# Side-chain replacements in a minibinder against ribosomal protein uS10

The surface covered by the binder consisted of β-strands rich in lysine and arginine, bordered by a largely hydrophobic loop. It belonged to small ribosomal subunit protein uS10 from the Microgenomates group, and the binder was a 90-residue miniprotein. All structures and binding outcomes described here were computed, and none was measured.

Target sequence: MASGRLRVKLKSYDHRLIDEAAAKILDVAIATGVKIIGPIPLPTKRTLMSVIPASTRGVKNAQEHFEMLVHKRLIDIMDPTPRTIDSLSNLDLPAGVSIEIKM

Starting binder sequence: MKKETLEEMLALLQDPNLPKEPGNAERLIRFIKKLQAEDITKEQRKSLKELRKYAIKMRDGELTEDEDVEGFMDARWDAIGIVEELLAQQ

Co-folded model of the target and the binder:
Amino acid sequence: MASGRLRVKLKSYDHRLIDEAAAKILDVAIATGVKIIGPIPLPTKRTLMSVIPASTRGVKNAQEHFEMLVHKRLIDIMDPTPRTIDSLSNLDLPAGVSIEIKM
Amino acid sequence: MKKETLEEMLALLQDPNLPKEPGNAERLIRFIKKLQAEDITKEQRKSLKELRKYAIKMRDGELTEDEDVEGFMDARWDAIGIVEELLAQQ
Repeated sequence: MASGRLRVKLKSYDHRLIDEAAAKILDVAIATGVKIIGPIPLPTKRTLMSVIPASTRGVKNAQEHFEMLVHKRLIDIMDPTPRTIDSLSNLDLPAGVSIEIKM
Repeated sequence: MKKETLEEMLALLQDPNLPKEPGNAERLIRFIKKLQAEDITKEQRKSLKELRKYAIKMRDGELTEDEDVEGFMDARWDAIGIVEELLAQQ
């Protein structure tokens, strides 16, 4: 029995990939006739990375710093049908997009 | 509250772009105030107070944690139920 809501969280370092994935999820919801709220941006997580490039190995204080942004989206699907769940399970998402589904 | 106003509030609550613009937060707060002035149950009033709390955080740029946005979504779902219930009484 599909009752209540289905909460989908999307994560990606590439905002274009996450928007593409969100659009595909919206298409599934429209095709299966369910109501949705989303995609809603969750706070972007900023990660600072420090690496030592191989070309500078052995050089003291030769660190490089990168800023990586984790983009996140939240989509709530109201009263999903088994068809909606099956379609989401078969959905072809781009590599680099993480999907987490909560009920 | 007029049927058209309730329908506008319902559309705003369901709008995926609601948290993207601070102006939407002010619109939502105004709708909540109008609805709280109506003859509603104490449980409905409590739910709207919770939604107002999150709308103010959104206006002020204070929805900074995943839990804040998730709580806002929960409050939006509760408010959608209230508005739909009131529309059914029209």

The binder initially met this surface through its fourth helix and a loop containing Pro16, Pro19 and Lys20. Each trial modified the current lead, the best-ranked design so far, and was compared with it.

## 1. Aspartate 66 to tyrosine and arginine 76 to leucine

In the binder's fourth helix, Asp66 formed salt bridges with target Lys9 and Lys72, while Arg76 lay against target Ile37. The double replacement ranked worse. No reliable pose emerged, and although lost charge pairing was a plausible cause, the two effects could not be separated.

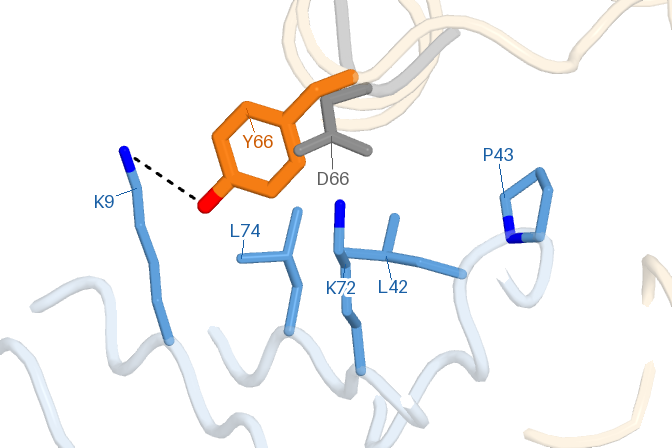
Aspartate 66 to tyrosine, with the old side chain in gray, the new one in orange and target residues, including Lys9 and Lys72, in blue. Throughout, dashed lines are the polar contacts of just the one model drawn; the text follows the consensus of the predictions, so the two can differ.

## 2. Aspartate 66 to leucine

Binder Asp66, the partner of target Lys9 and Lys72, was next replaced alone. Leucine was predicted to weaken binding. The binder's placement was uncertain, but a hydrophobic side chain probably left these lysines without a nearby countercharge.

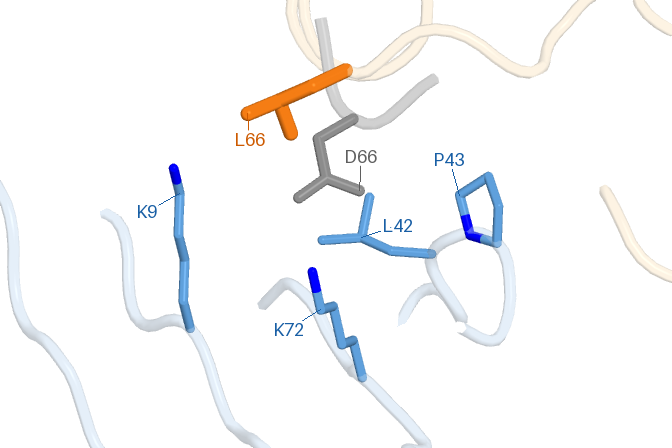
Aspartate 66 to leucine, near target Lys9 and Lys72.

## 3. Proline 19 to phenylalanine and aspartate 68 to leucine

Pro19 in the binder's loop touched target Ile40, whereas Asp68 in the fourth helix had no stable contact. Together the replacements gave a large predicted gain, and the variant became the current lead.

Phe19 still touched Ile40, and Leu68 packed against target Leu42. Binder Glu65 also met Leu42 and took over the salt bridges to Lys9 and Lys72 from Asp66, while binder Glu70 lost its bridge to Lys9. Better burial of Leu42 and the rearranged charge pairs may have helped, although neither replacement was tested alone.

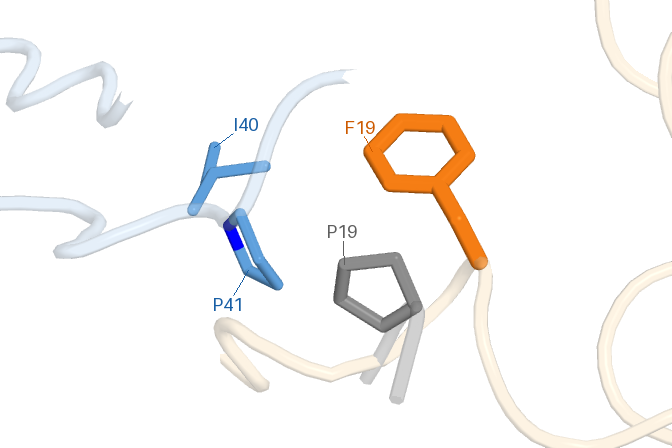
Proline 19 to phenylalanine, near target Ile40 and Pro41.

## 4. Phenylalanine 19 to proline and glutamate 70 to aspartate

Binder Phe19 rested on target Ile40, and Glu70 in the fourth helix only grazed target Arg7 and Lys102. This variant ranked better, and both replacements were carried forward. The restored proline kept the Ile40 contact, so the aromatic ring appeared dispensable. Asp70 formed salt bridges with Arg7 and Lys102, but its share of the improvement was not isolated.

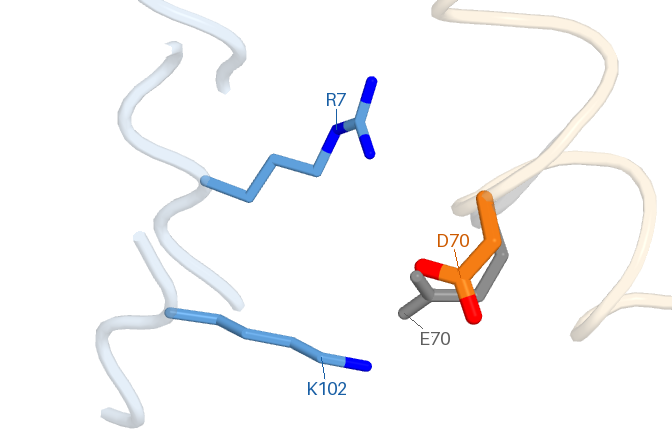
Glutamate 70 to aspartate, near target Arg7 and Lys102.

## 5. Proline 16 to alanine and arginine 76 to lysine

Binder Pro16 and Arg76 lay against the target loop at Gly38 and Ile37, respectively. Their replacement was expected to reduce affinity sharply. The complex could not be modelled with confidence. Retaining a positive charge at position 76 was evidently insufficient in this pair, though either change could have been responsible.

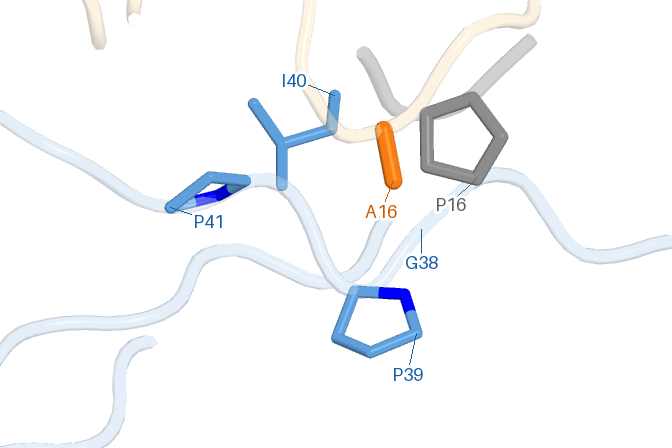
Proline 16 to alanine, beside target Gly38 through Pro41.

## 6. Arginine 76 to isoleucine and tryptophan 77 to alanine

Binder Arg76 touched target Ile37. Its neighbour Trp77 contacted target Arg5, Lys35, Ile36, Ile37 and Met78, and both touched and hydrogen-bonded to target Asp76. The variant ranked far worse. It had no dependable pose, but removing the broad indole ring probably sacrificed much packing, with an unknown contribution from Ile76.

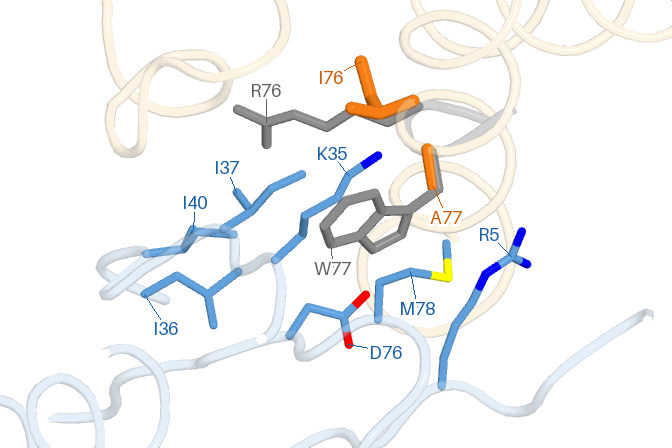
Tryptophan 77 to alanine and arginine 76 to isoleucine, superimposed on the earlier design's pose near target Ile37, Asp76 and Met78.

## 7. Valine 69 to methionine

Val69, in the fourth helix, packed against target Leu42 and Leu74, and its backbone hydrogen-bonded to target Arg7. The methionine variant was predicted to bind worse. Met69 kept the hydrogen bond and the Leu74 contact but touched target Lys9 instead of Leu42, and binder Asp70 lost its bridge to Arg7. Compact valine probably fitted the leucines better than the long, flexible methionine.

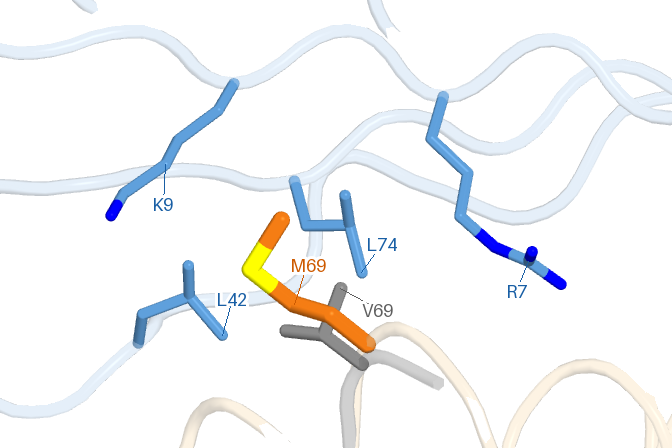
Valine 69 to methionine, among target Arg7, Lys9, Leu42 and Leu74.

## 8. Proline 16 to valine and arginine 76 to tyrosine

In the current lead, Pro16 touched target Gly38 and Arg76 touched target Ile37. A large predicted loss followed their replacement. Val16 reached target Pro39 as well as Gly38, and Tyr76 remained on Ile37, while binder Asp70 lost its bridge to target Lys102. These modest changes did not readily explain the size of the effect.

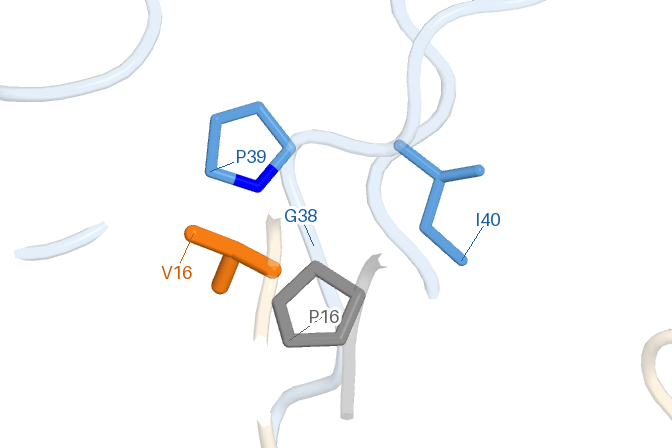
Proline 16 to valine, beside target Gly38, Pro39 and Ile40.

## 9. Glutamine 14 to glutamate and arginine 76 to methionine

Gln14, in the binder's first helix, brushed target Ile37, against which binder Arg76 also rested. The pair of replacements was predicted to weaken binding greatly. Neither new residue held a persistent target contact, suggesting that Ile37 was less well covered.

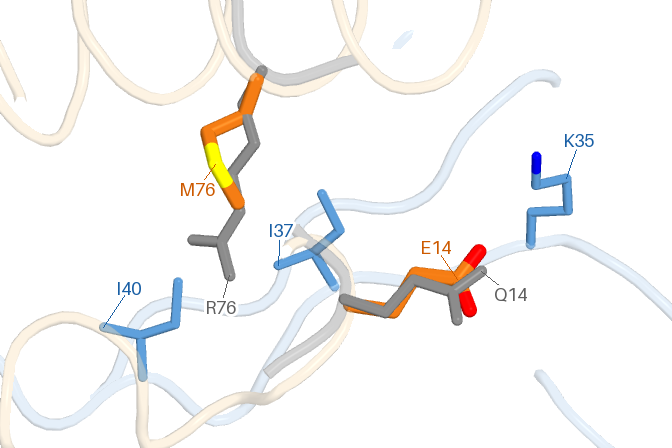
Arginine 76 to methionine and glutamine 14 to glutamate, near target Lys35, Ile37 and Ile40.

## 10. Glutamate 65 to glutamine

Glu65, in the fourth helix, paired with target Lys9 and Lys72 and lay against target Leu42 and Pro43. With glutamine, the design ranked far worse. No reliable pose was obtained. Because glutamine is similar in size but neutral, the result pointed to a need for the negative charge.

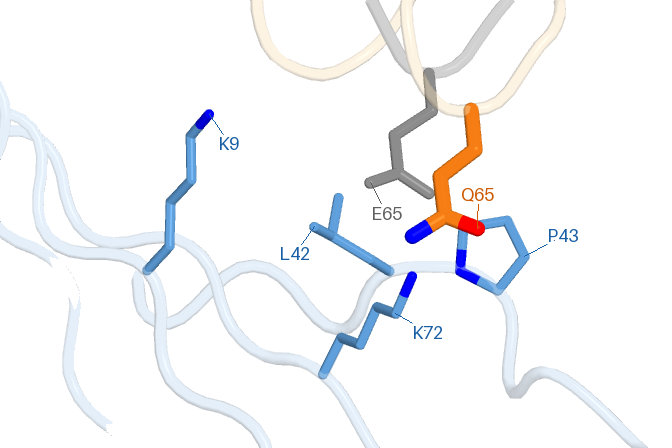
Glutamate 65 to glutamine, near target Lys9, Leu42, Pro43 and Lys72.

## 11. Proline 16 to serine and glutamate 65 to lysine

Binder Pro16 contacted target Gly38, while Glu65 bridged target Lys9 and Lys72. This combination was expected to reduce affinity substantially. The binding geometry was unresolved, but a lysine facing the target's lysines would probably be repelled.

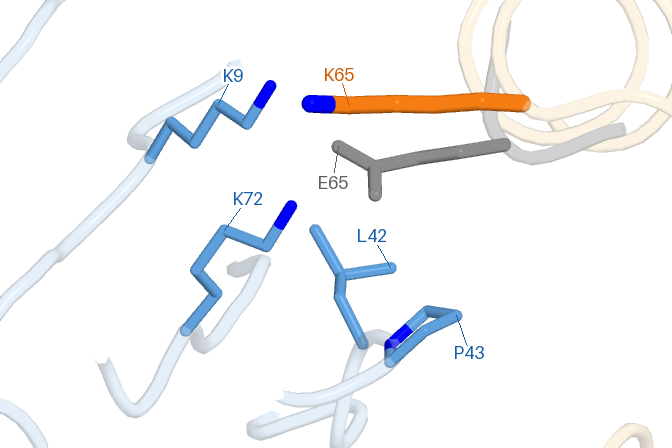
Glutamate 65 to lysine, superimposed on the earlier design's pose near target Lys9 and Lys72.

## 12. Methionine 73 to glycine and glutamate 84 to glutamine

Along the fourth helix, Met73 nestled against target Ile37, Ile40, Leu74 and Asp76, and Glu84 paired with target Lys35. The variant was predicted to bind far worse. It could not be placed confidently. Glycine removes side-chain packing and tends to destabilize helices, while glutamine cannot form a salt bridge, so both may have contributed.

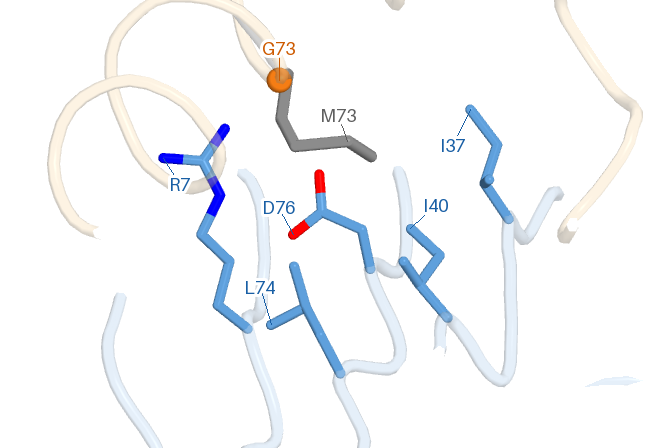
Methionine 73 to glycine, superimposed on the earlier design's pose near target Ile37, Ile40, Leu74 and Asp76.

## 13. Tryptophan 77 to tyrosine

Binder Trp77 covered the patch around target Ile37 and Met78 and hydrogen-bonded to target Asp76. Tyrosine alone produced a large predicted loss. The pose was uncertain, but aromatic character seemed insufficient, perhaps because the site suited the indole's larger area and the position of its NH group.

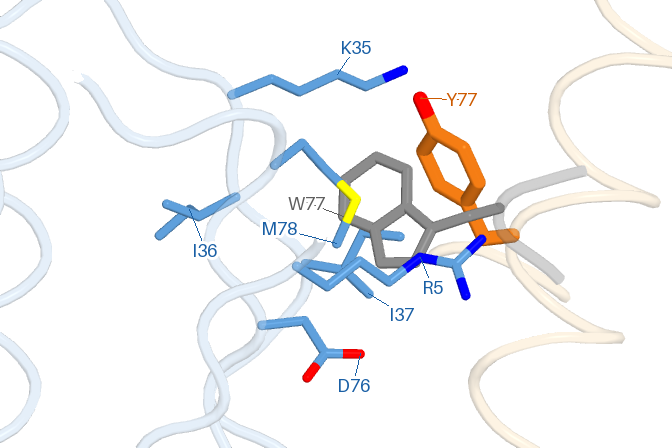
Tryptophan 77 to tyrosine, near target Ile37, Asp76 and Met78.

## 14. Glutamate 65 to arginine

Arginine replaced binder Glu65, the partner of target Lys9 and Lys72. The resulting design ranked far worse. No trustworthy pose emerged, and charge repulsion was a likely cause, consistent with the other replacements that removed this acid.

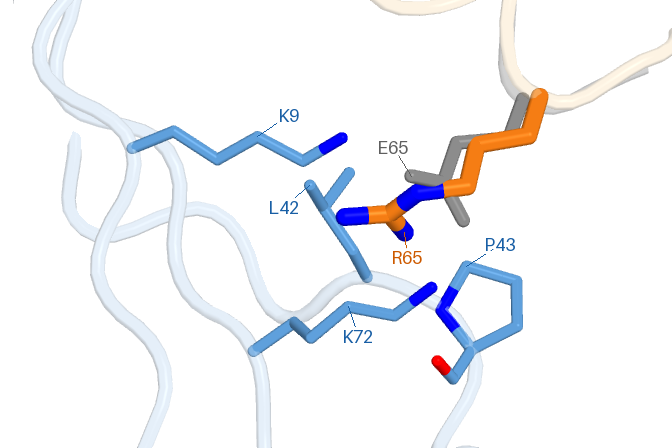
Glutamate 65 to arginine, superimposed on the earlier design's pose near target Lys9 and Lys72.

## 15. Glutamine 14 to tyrosine

Binder Gln14 made only glancing contact with target Ile37. Tyrosine was expected to enhance affinity and entered the current lead. Tyr14 packed against Ile37, probably covering this hydrophobic side chain better than the polar amide had. Binder Asp70 lost its bridge to target Arg7, which therefore appeared dispensable.

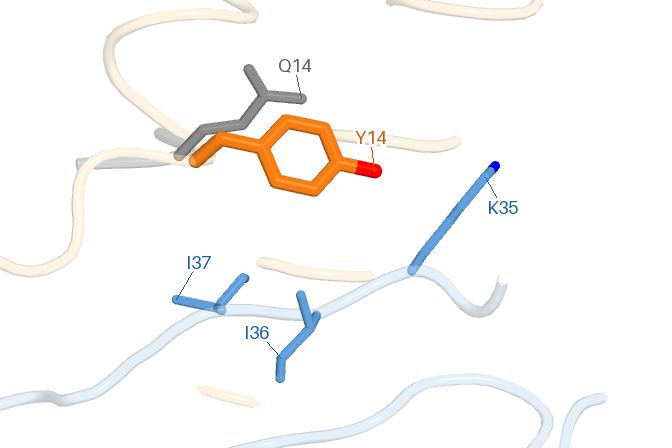
Glutamine 14 to tyrosine, beside target Lys35, Ile36 and Ile37.

## 16. Proline 16 to serine and glycine 81 to aspartate

Binder Pro16 lay against target Gly38, while Gly81 in the fourth helix had no lasting contact. Predicted binding was essentially unchanged, and the current lead was retained. Ser16 still touched Gly38 and hydrogen-bonded to its backbone, whereas Asp81 found no steady partner. The new bond may have offset the loss of proline's rigidity.

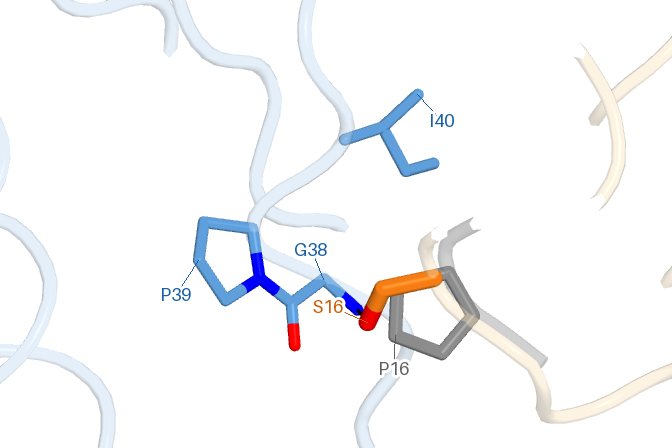
Proline 16 to serine, beside target Gly38, Pro39 and Ile40.

## 17. Aspartate 70 to glutamate

Binder Asp70 formed a salt bridge with target Lys102. The glutamate variant ranked about the same and was not adopted. Glu70 preserved the bridge, suggesting that either acid served in this background and cautioning against crediting aspartate alone in trial 4.

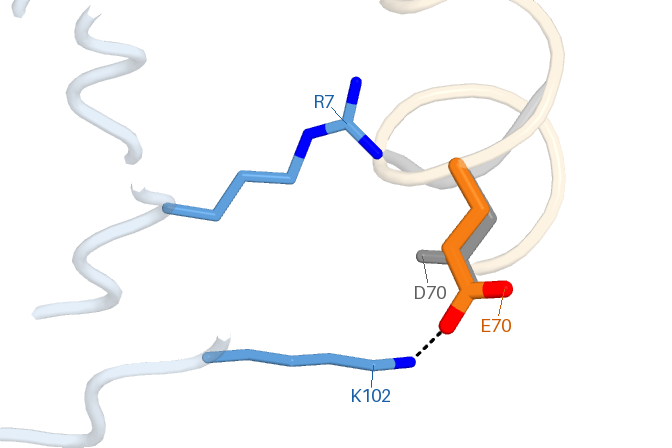
Aspartate 70 to glutamate, near target Arg7 and Lys102.

## The final design and the preferences of the target

The best design came from trial 15 and ranked far better than the start, with a confidently predicted interface. It carried glutamine 14 to tyrosine, aspartate 68 to leucine and glutamate 70 to aspartate.

Final binder sequence: MKKETLEEMLALLYDPNLPKEPGNAERLIRFIKKLQAEDITKEQRKSLKELRKYAIKMRDGELTEDELVDGFMDARWDAIGIVEELLAQQ

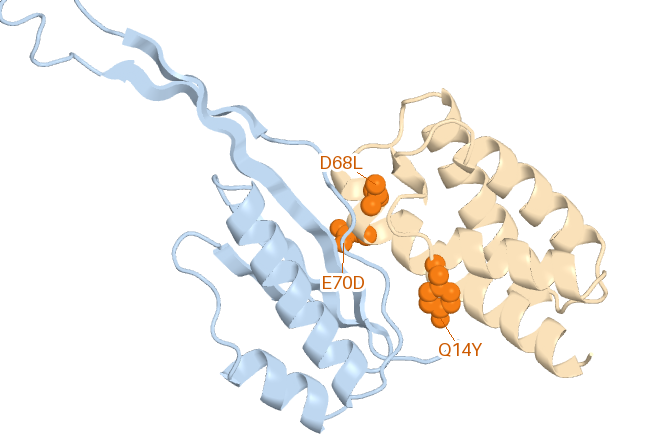
The final complex, with the target in pale blue, the binder in pale orange and side chains that differ from the start as orange spheres.

The predictions favored close packing around target Ile37 and the leucines at 42 and 74. Single replacements supported tryptophan over tyrosine at binder position 77, tyrosine over glutamine at 14, and valine over methionine at 69. Binder Met73 and Arg76 also covered Ile37 and seemed worth keeping, although they were changed only in pairs. Leu68 arrived with a large predicted gain, but was not among the final design's contacts.

Around this packing, the predictions favored acidic residues facing the target's basic side chains, most clearly binder Glu65 opposite Lys9 and Lys72. Either acid at position 70 paired with target Lys102. Binder Asp74 paired with target Arg5 and Arg7, Asp78 with Arg5, and Glu84 with Lys35, though none of these was tested alone. The changes most clearly disfavored were neutralizing or reversing the charge at position 65 and shrinking Trp77.